Q: The target is an HD domain-containing protein.

Target sequence: MFTLNKAALEAFVAPDYVGKDIMHGWAHIQRLLRLARQLASDYSHDPEVLELGAYFHGNIYAREDEIRRFLTETKLPAEQIERVVQAAYESQTDARPESIEGKLLHDAHLLEGGKTFMITKSLVTGTARGQSLEATLAYIENHVLGKFQCCLPESQALYAEKEAYTRDFLSELKSQL

Starting antibody Fv, numbered sequentially along each chain: VH: DVQLQESGPGLVKPSQSLSLTCSVTGYSITYYHDWNWIRQFPGNKLEWMGYIKYDGKTLYNPSLKNRVSITRDTSKNQFFLKLNSVTAEDTARYYCTRGNGRFFYWGQGTLVTVSA VL: DIVMTQSQKFMSTSVGDRVSITCKASQNILPYLAWYQQKPGQSPKLLIYSISERFTGVPDRFTGSGSGTDFTLTINNMKSEDLADYFCQQYEDTPYTFGAGTKLELK

Structure prediction before any mutation:
Amino acid sequence: MFTLNKAALEAFVAPDYVGKDIMHGWAHIQRLLRLARQLASDYSHDPEVLELGAYFHGNIYAREDEIRRFLTETKLPAEQIERVVQAAYESQTDARPESIEGKLLHDAHLLEGGKTFMITKSLVTGTARGQSLEATLAYIENHVLGKFQCCLPESQALYAEKEAYTRDFLSELKSQL
Amino acid sequence: DVQLQESGPGLVKPSQSLSLTCSVTGYSITYYHDWNWIRQFPGNKLEWMGYIKYDGKTLYNPSLKNRVSITRDTSKNQFFLKLNSVTAEDTARYYCTRGNGRFFYWGQGTLVTVSA
Amino acid sequence: DIVMTQSQKFMSTSVGDRVSITCKASQNILPYLAWYQQKPGQSPKLLIYSISERFTGVPDRFTGSGSGTDFTLTINNMKSEDLADYFCQQYEDTPYTFGAGTKLELK
Repeated sequence: MFTLNKAALEAFVAPDYVGKDIMHGWAHIQRLLRLARQLASDYSHDPEVLELGAYFHGNIYAREDEIRRFLTETKLPAEQIERVVQAAYESQTDARPESIEGKLLHDAHLLEGGKTFMITKSLVTGTARGQSLEATLAYIENHVLGKFQCCLPESQALYAEKEAYTRDFLSELKSQL
Repeated sequence: DVQLQESGPGLVKPSQSLSLTCSVTGYSITYYHDWNWIRQFPGNKLEWMGYIKYDGKTLYNPSLKNRVSITRDTSKNQFFLKLNSVTAEDTARYYCTRGNGRFFYWGQGTLVTVSA
Repeated sequence: DIVMTQSQKFMSTSVGDRVSITCKASQNILPYLAWYQQKPGQSPKLLIYSISERFTGVPDRFTGSGSGTDFTLTINNMKSEDLADYFCQQYEDTPYTFGAGTKLELK
């Protein structure tokens, strides 16, 4: 049950997100989950698995044993625990999800922030790290665009729009440099 | 926490079968992931041989399909490699791994020599 | 089968150097490219997956880059503990395949 103890859940995941920038911290989980719920409206799924998968997206590789212990202590059924762990693993952008919750979270991760976020995240992160504008633009072109694909048809269409918007932005900006 | 340990005979005669065991501790082989066998030949070349998934489904490298089988015993938390009709070209270090396409955790590997 | 080619079998380097190890795939494998490090007598260890994502515990002096079919593992500020064999691996399609490896040696 998601309502069992949200404060405990937040405290459990906090070490993995405290001190991170807006692109990778607590706000990131909230953006991921909000979008995953929007995508989920057309699909039969377990809302608890979806929410818990989102919370554990960023720490599943390092903390799986702790996550399993935490979930067991909350009395989550063993079958749901396995679905949560699966969803968290499948939410990674290089995964090939088989579960509906994994697909929803995977696609939400790629769609995060809508059309403008691929650009804004890259510019903010690049500047914070002392990168030149040219290096940041090259990164988007060579390492982000064309590298990923969503699982669900609606997500694929939205992601294509996001990439097209980013390509148009880069073309315009580069033509004025 | 996850540990994988290969075991089995280090010497096998040509035309016989190679049988190896991967013992897994700290993680159930029925939890999400693929459980793989990978071998490394003299000269360092690595070859993925196949996997058994957490749900028991298998997939094999087509080059080995007729000779290889991967099975498991979930009560012992072990999975197994059987390679039939071995030749000297099957001499390699055999690893078991956990990972879905990219291999996060590896056993220490066990050397198998095929020699008359 | 997707062929992974590491054209340099050996590379000589010095501590402190920037080292680049290249890998070429026979077809587009985006983003399904991983790099492994193997020290003598040890099992391979995953360094990087999804072209550029460092696995847990991997120092940030290791970076991955590439596009389509051409990939690079870069070691900035080379350290003596980085002397090893390095393998690229694709996981776009089965059978999963590895490059032949590049051995990093001191000058």

A: All structures and binding outcomes here are computed predictions, and none comes from an assay.

Q: Would heavy-chain Y32N count as affinity-maturing?

A: No, it sharply erodes predicted affinity. In CDR-H1, Tyr32 lies against target Gln86, Tyr89 and Glu90. With asparagine, no reliable binding pose emerges, suggesting that this helical patch needs the large ring.

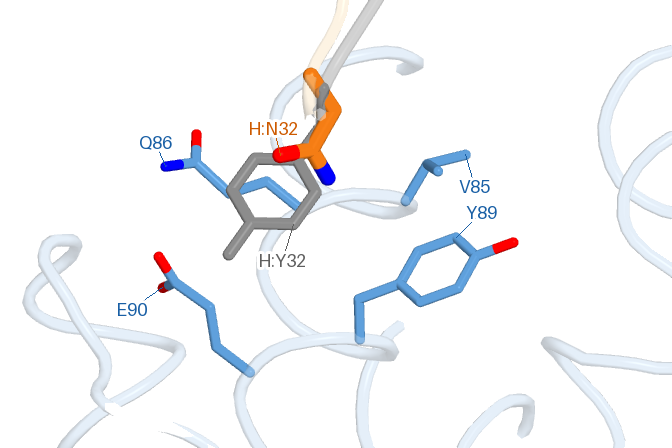
Heavy-chain Y32N near target Gln86, Tyr89 and Glu90, with the old side chain gray, the new orange and the target's residues blue. Dashes in these pictures mark polar contacts in a single prediction; the description keeps to bonds found in a majority of the models.

Q: What happens to affinity with light-chain Y32R?

A: Predicted affinity rises. In CDR-L1, tyrosine rests against target Asp94 and Arg96. Arginine keeps the Arg96 contact and hydrogen-bonds to the backbone of Asp94 and Ala95. That apparently outweighs the neighboring positive charges and a lost bond from light-chain Tyr91 to the Arg96 backbone. This variant becomes the parent sequence.

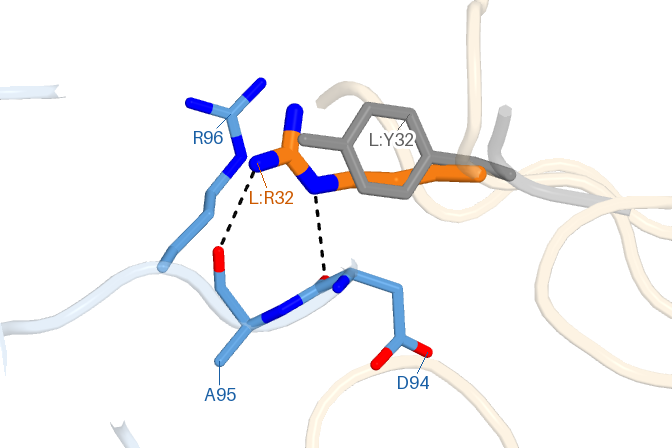
Light-chain Y32R beside target Asp94, Ala95 and Arg96.

Q: Would you expect heavy-chain Y31L and R98M with light-chain Y49K and Y91I to loosen the hold?

A: Yes, the modelled hold loosens greatly. Heavy-chain Tyr31 normally meets target Arg68 and Glu82, and light-chain Tyr91 hydrogen-bonds to Asp94, while the other two residues only graze the target. The variant has no dependable pose, and no single mutation can be blamed.

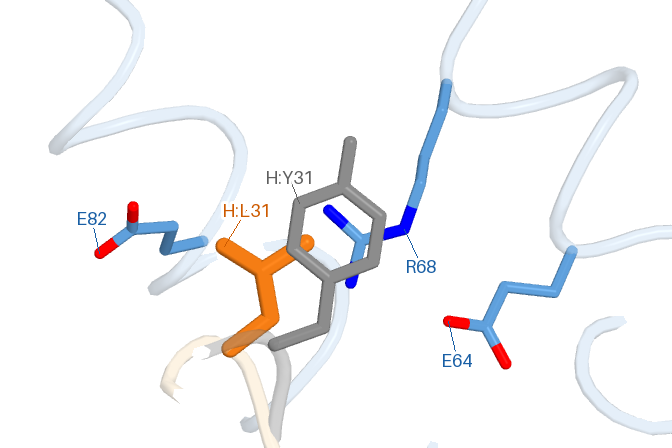
Heavy-chain Y31L near target Glu64, Arg68 and Glu82.

Q: Weaker or stronger with light-chain Y91R?

A: Weaker, as predicted. In CDR-L3, Tyr91 both hydrogen-bonds to target Asp94 and packs against it. Arginine offers a salt bridge and a bond to its backbone but loses the packing, and heavy-chain Phe104 loses contact with target Tyr61. The ring's fit may matter more than complementary charge.

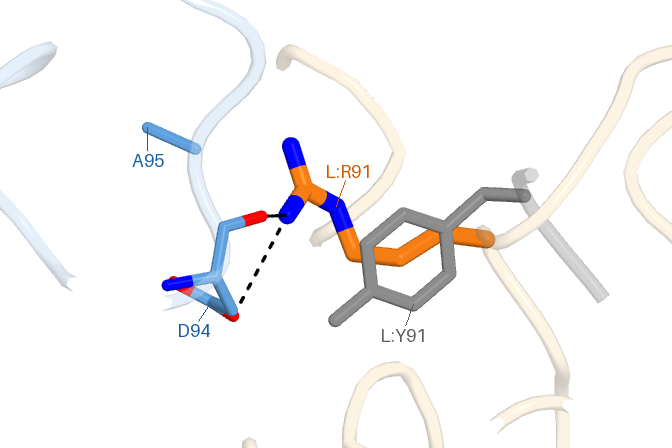
Light-chain Y91R beside target Asp94 and Ala95.

Q: Do heavy-chain Y31S and light-chain P31I mature affinity?

A: Yes, predicted affinity improves. Serine trades tyrosine's packing against target Arg68 and Glu82 for a hydrogen bond to Glu82. Isoleucine keeps proline's contacts with Asp94 and Phe148 and also reaches Thr93, while light-chain Ser50 gains a hydrogen bond to Asp94. Either mutation could be responsible, and both enter the parent sequence.

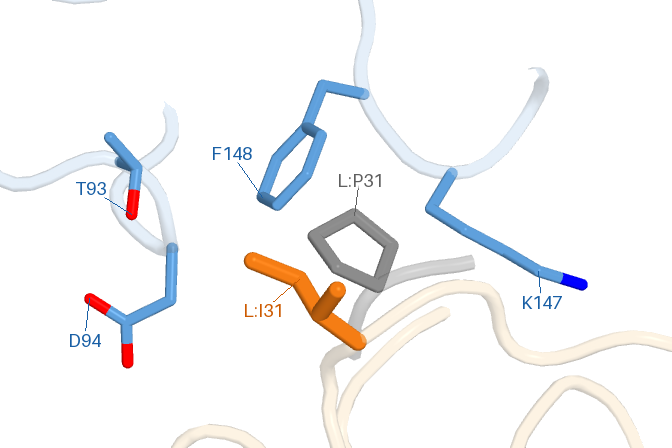
Light-chain P31I among target Thr93, Asp94, Lys147 and Phe148.

Q: How does affinity respond to heavy-chain H33L, Y54F and T58I with light-chain S50T?

A: Computed affinity rises. Leu33 preserves the packing against target Tyr89, and Thr50 the hydrogen bond to Asp94. Phe54, lacking a hydroxyl, gives up bonds to Gln86 and Glu98, while position 58 makes no lasting contact either way. Heavy-chain Tyr27 shifts its hydrogen bonds from target Glu64 and Arg68 to Asp65, which also bonds to the backbone of heavy-chain Asp1. The credit cannot be divided, and all four carry forward.

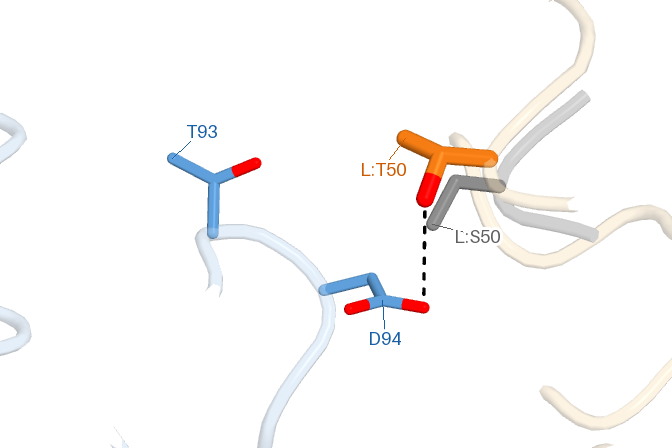
Light-chain S50T beside target Thr93 and Asp94.

Q: Would heavy-chain F104L with light-chain Y91Q loosen the hold?

A: Yes, it is predicted to loosen. In CDR-H3, leucine retains phenylalanine's contacts with target Tyr61 and Tyr89. Glutamine, however, loses tyrosine's hydrogen bond and packing at Asp94, and light-chain Arg32 loses its bond to Ala95. That points toward Y91Q, though this pair alone cannot settle it.

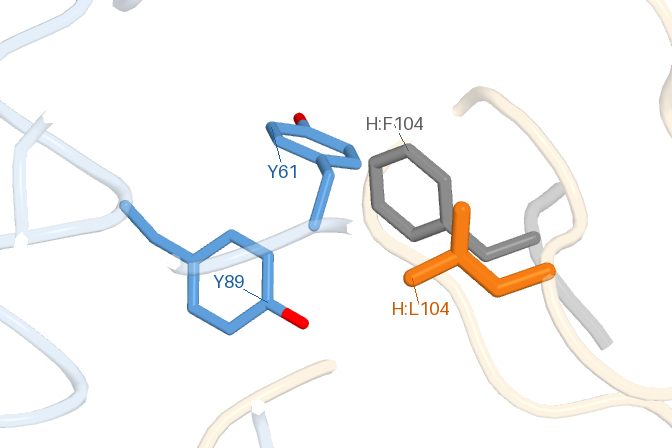
Heavy-chain F104L beside target Tyr61 and Tyr89.

Q: Weaker or stronger with heavy-chain L33H and R102K plus light-chain I31V and T50S?

A: Much weaker in the prediction. Lys102 and Val31 keep their predecessors' contacts, and His33 adds a hydrogen bond to target Glu64. But Ser50 lacks threonine's bond to Asp94, and heavy-chain Asp1 and Tyr27 lose theirs to Asp65. Those losses may contribute, but no mutation is isolated.

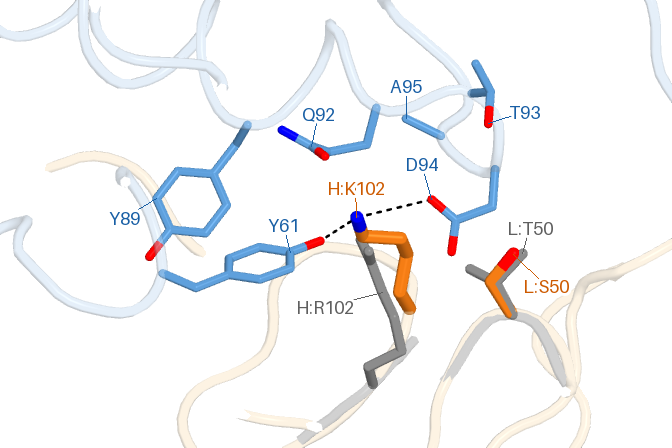
Heavy-chain R102K and light-chain T50S near target Tyr61, Thr93 and Asp94.

Q: Is heavy-chain Y32L an affinity-maturing mutation?

A: No, computed affinity drops steeply. Leucine keeps the backbone bond to target Glu82, still touches Gln86 and Tyr89, and adds Val85. It no longer reaches Glu90, and heavy-chain Arg102 loses packing against Asp94. Hydrophobic bulk alone seems a poor substitute for tyrosine's long, polar-tipped ring.

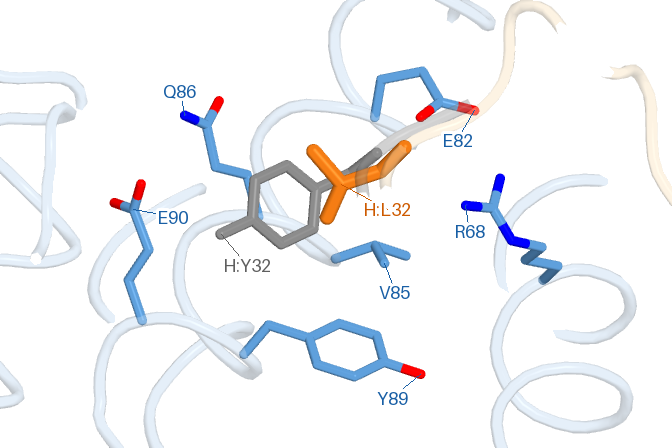
Heavy-chain Y32L among target Glu82, Val85, Gln86, Tyr89 and Glu90.

Q: What do heavy-chain Y27W and Y32R with light-chain L30N and R32D do to affinity?

A: Predicted affinity falls sharply, with no credible pose. Light-chain Leu30 only brushes target Lys147, but the other mutations remove the tyrosines at Asp65 and Glu90 and replace the arginine beside Asp94 with a potentially repelling acid. Any of these could hurt.

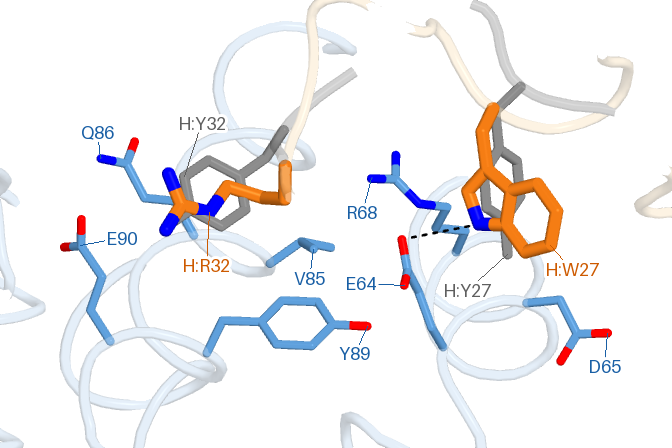
Heavy-chain Y32R and Y27W near target Asp65, Arg68, Tyr89 and Glu90.

Q: Would you expect light-chain E53K to loosen the hold?

A: No, the modelled hold is essentially unchanged. In CDR-L2, glutamate makes no steady contact, whereas lysine hydrogen-bonds to target Thr93. That bond seems to add little, and the parent sequence stays as it is.

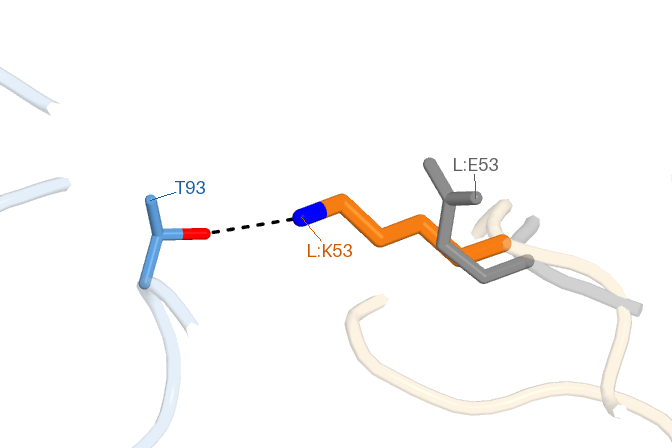
Light-chain E53K beside target Thr93.

Q: Weaker or stronger with heavy-chain Y32Q?

A: Weaker, by prediction. Glutamine lies against target Glu82, Val85 and Gln86 but loses tyrosine's contacts with Tyr89 and Glu90, and heavy-chain Ser31 loses its bond to Glu82. The ring again appears important, though the contacts do not explain why glutamine costs less than leucine.

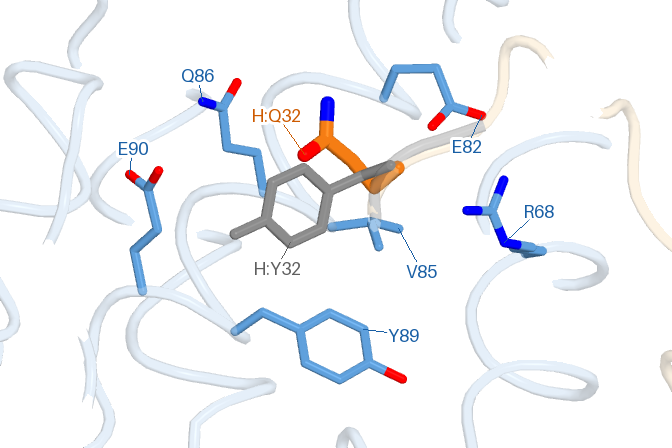
Heavy-chain Y32Q among target Glu82, Val85, Gln86, Tyr89 and Glu90.

Q: Would heavy-chain S31R and L33S with light-chain R32Y and E92D mature affinity?

A: No, they severely erode predicted affinity. Arg31 gives up the bond to target Glu82 and sits near the like-charged Arg68, while Ser33 loses Tyr89. Light-chain Tyr32 forfeits the bonds to the Asp94 and Ala95 backbone, though Asp92 keeps the salt bridge with Arg96. The hydrogen bonds to Asp65 also disappear. Several losses probably add up.

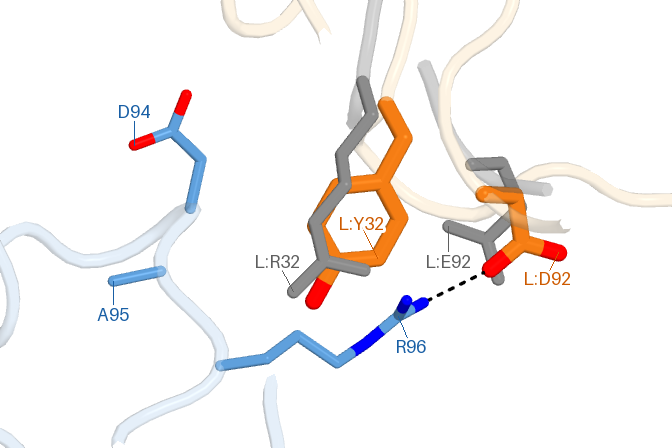
Light-chain R32Y and E92D beside target Asp94, Ala95 and Arg96.

Q: What happens to affinity with heavy-chain Y27I, S31L and Y32H plus light-chain Y49L?

A: Computed affinity falls. Ile27 touches only target Arg68, abandoning Glu64 and Asp65. Leu31 replaces the hydrogen bond to Glu82 with packing, His32 retains only Gln86, and Leu49 still meets Tyr61. The thinner CDR-H1 contact is a plausible cause, without singling out one mutation.

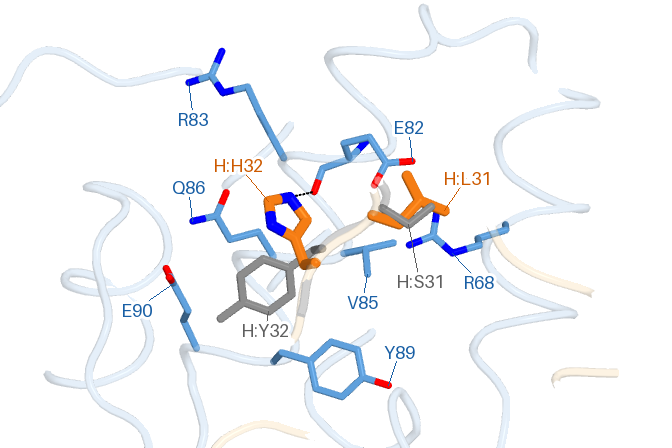
Heavy-chain Y32H and S31L near target Arg68, Glu82 and Gln86.

Q: Does heavy-chain F104L alone loosen the hold?

A: No, the predicted hold stays about the same, and the parent sequence is retained. Leucine covers target Tyr61 and Tyr89 as phenylalanine does, so aromaticity seems dispensable here. This further implicates light-chain Y91Q in the earlier pairing.

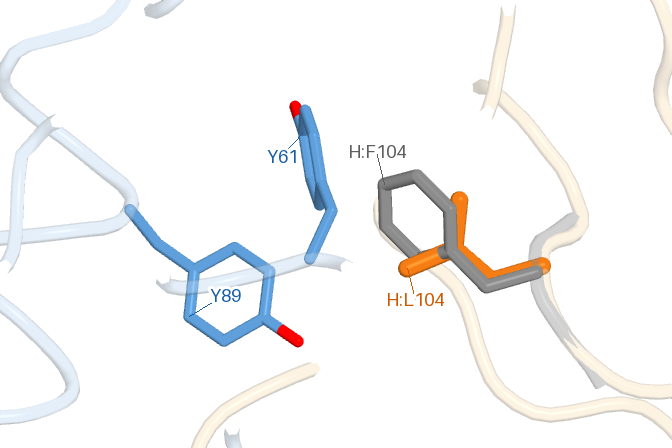
Heavy-chain F104L against target Tyr61 and Tyr89.

Q: Weaker or stronger with heavy-chain R102K and F104L plus light-chain I51A and E53K?

A: Stronger in the model, and all four are kept. Lys102 preserves the salt bridge with target Asp94 and the hydrogen bond to Tyr61, while its packing moves from Asp94 to Tyr61. Leu104 keeps its contacts, position 51 stays clear of the target, and light-chain Lys53 only skims Thr93. Elsewhere, heavy-chain Lys53 gains a salt bridge with Glu98, heavy-chain Tyr32 reaches Val85, and light-chain Ser67 bonds to the Asn142 backbone. F104L and E53K are each neutral alone, so the gain may come from the other two or from the combination.

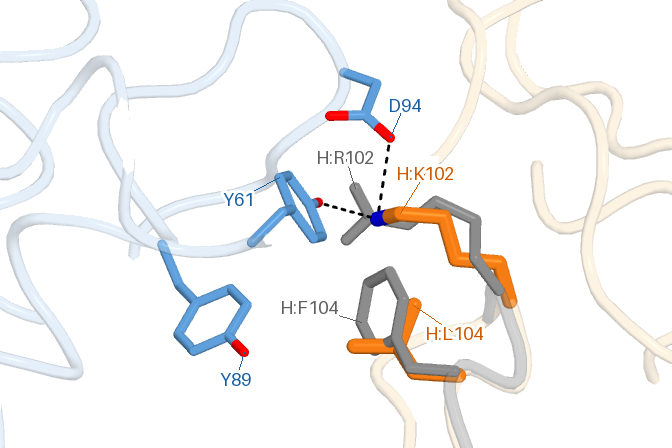
Heavy-chain R102K and F104L near target Tyr61, Tyr89 and Asp94.

Q: Which design is best overall?

A: That last variant, which is predicted to bind far more strongly than the starting antibody.

Its sequence: VH: DVQLQESGPGLVKPSQSLSLTCSVTGYSITSYLDWNWIRQFPGNKLEWMGYIKFDGKILYNPSLKNRVSITRDTSKNQFFLKLNSVTAEDTARYYCTRGNGKFLYWGQGTLVTVSA VL: DIVMTQSQKFMSTSVGDRVSITCKASQNILIRLAWYQQKPGQSPKLLIYTASKRFTGVPDRFTGSGSGTDFTLTINNMKSEDLADYFCQQYEDTPYTFGAGTKLELK

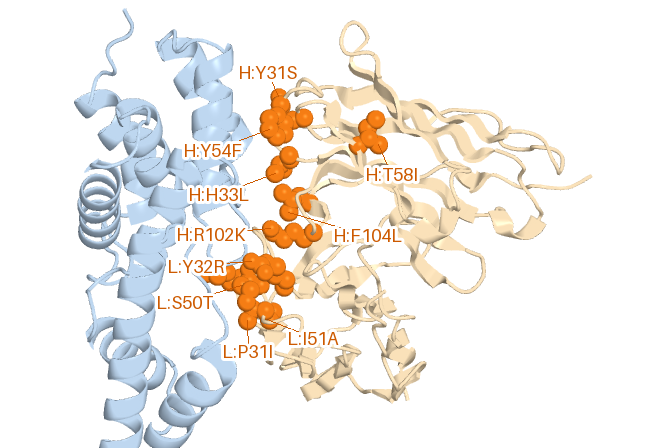
The final complex, with the target pale blue, the binder pale orange and side chains that differ from the start as orange spheres.

Q: What does this target want from a binder?

A: Along the target's helices, the predictions favor tyrosine at heavy-chain 32, spanning Gln86, Tyr89 and Glu90, and support keeping heavy-chain Tyr27 at Asp65. The better designs have a small polar residue at heavy-chain 31 and leucine at 33. Either leucine or phenylalanine serves at heavy-chain 104, against target Tyr61 and Tyr89.

At the target's Asp94 loop, they favor hydrogen-bond donors that also fit closely: light-chain Arg32, Tyr91 and probably Thr50, with a positive side chain at heavy-chain 102. The best design also sets light-chain Ile31 against target Phe148 and light-chain Glu92 against Arg96.

They argue against replacing heavy-chain Tyr32 or light-chain Tyr91, and, less directly, against a positive charge beside target Arg68 at heavy-chain 31 or an acid at light-chain 32. An extra hydrogen bond or salt bridge does not by itself improve predicted affinity, particularly when it costs a well-placed ring.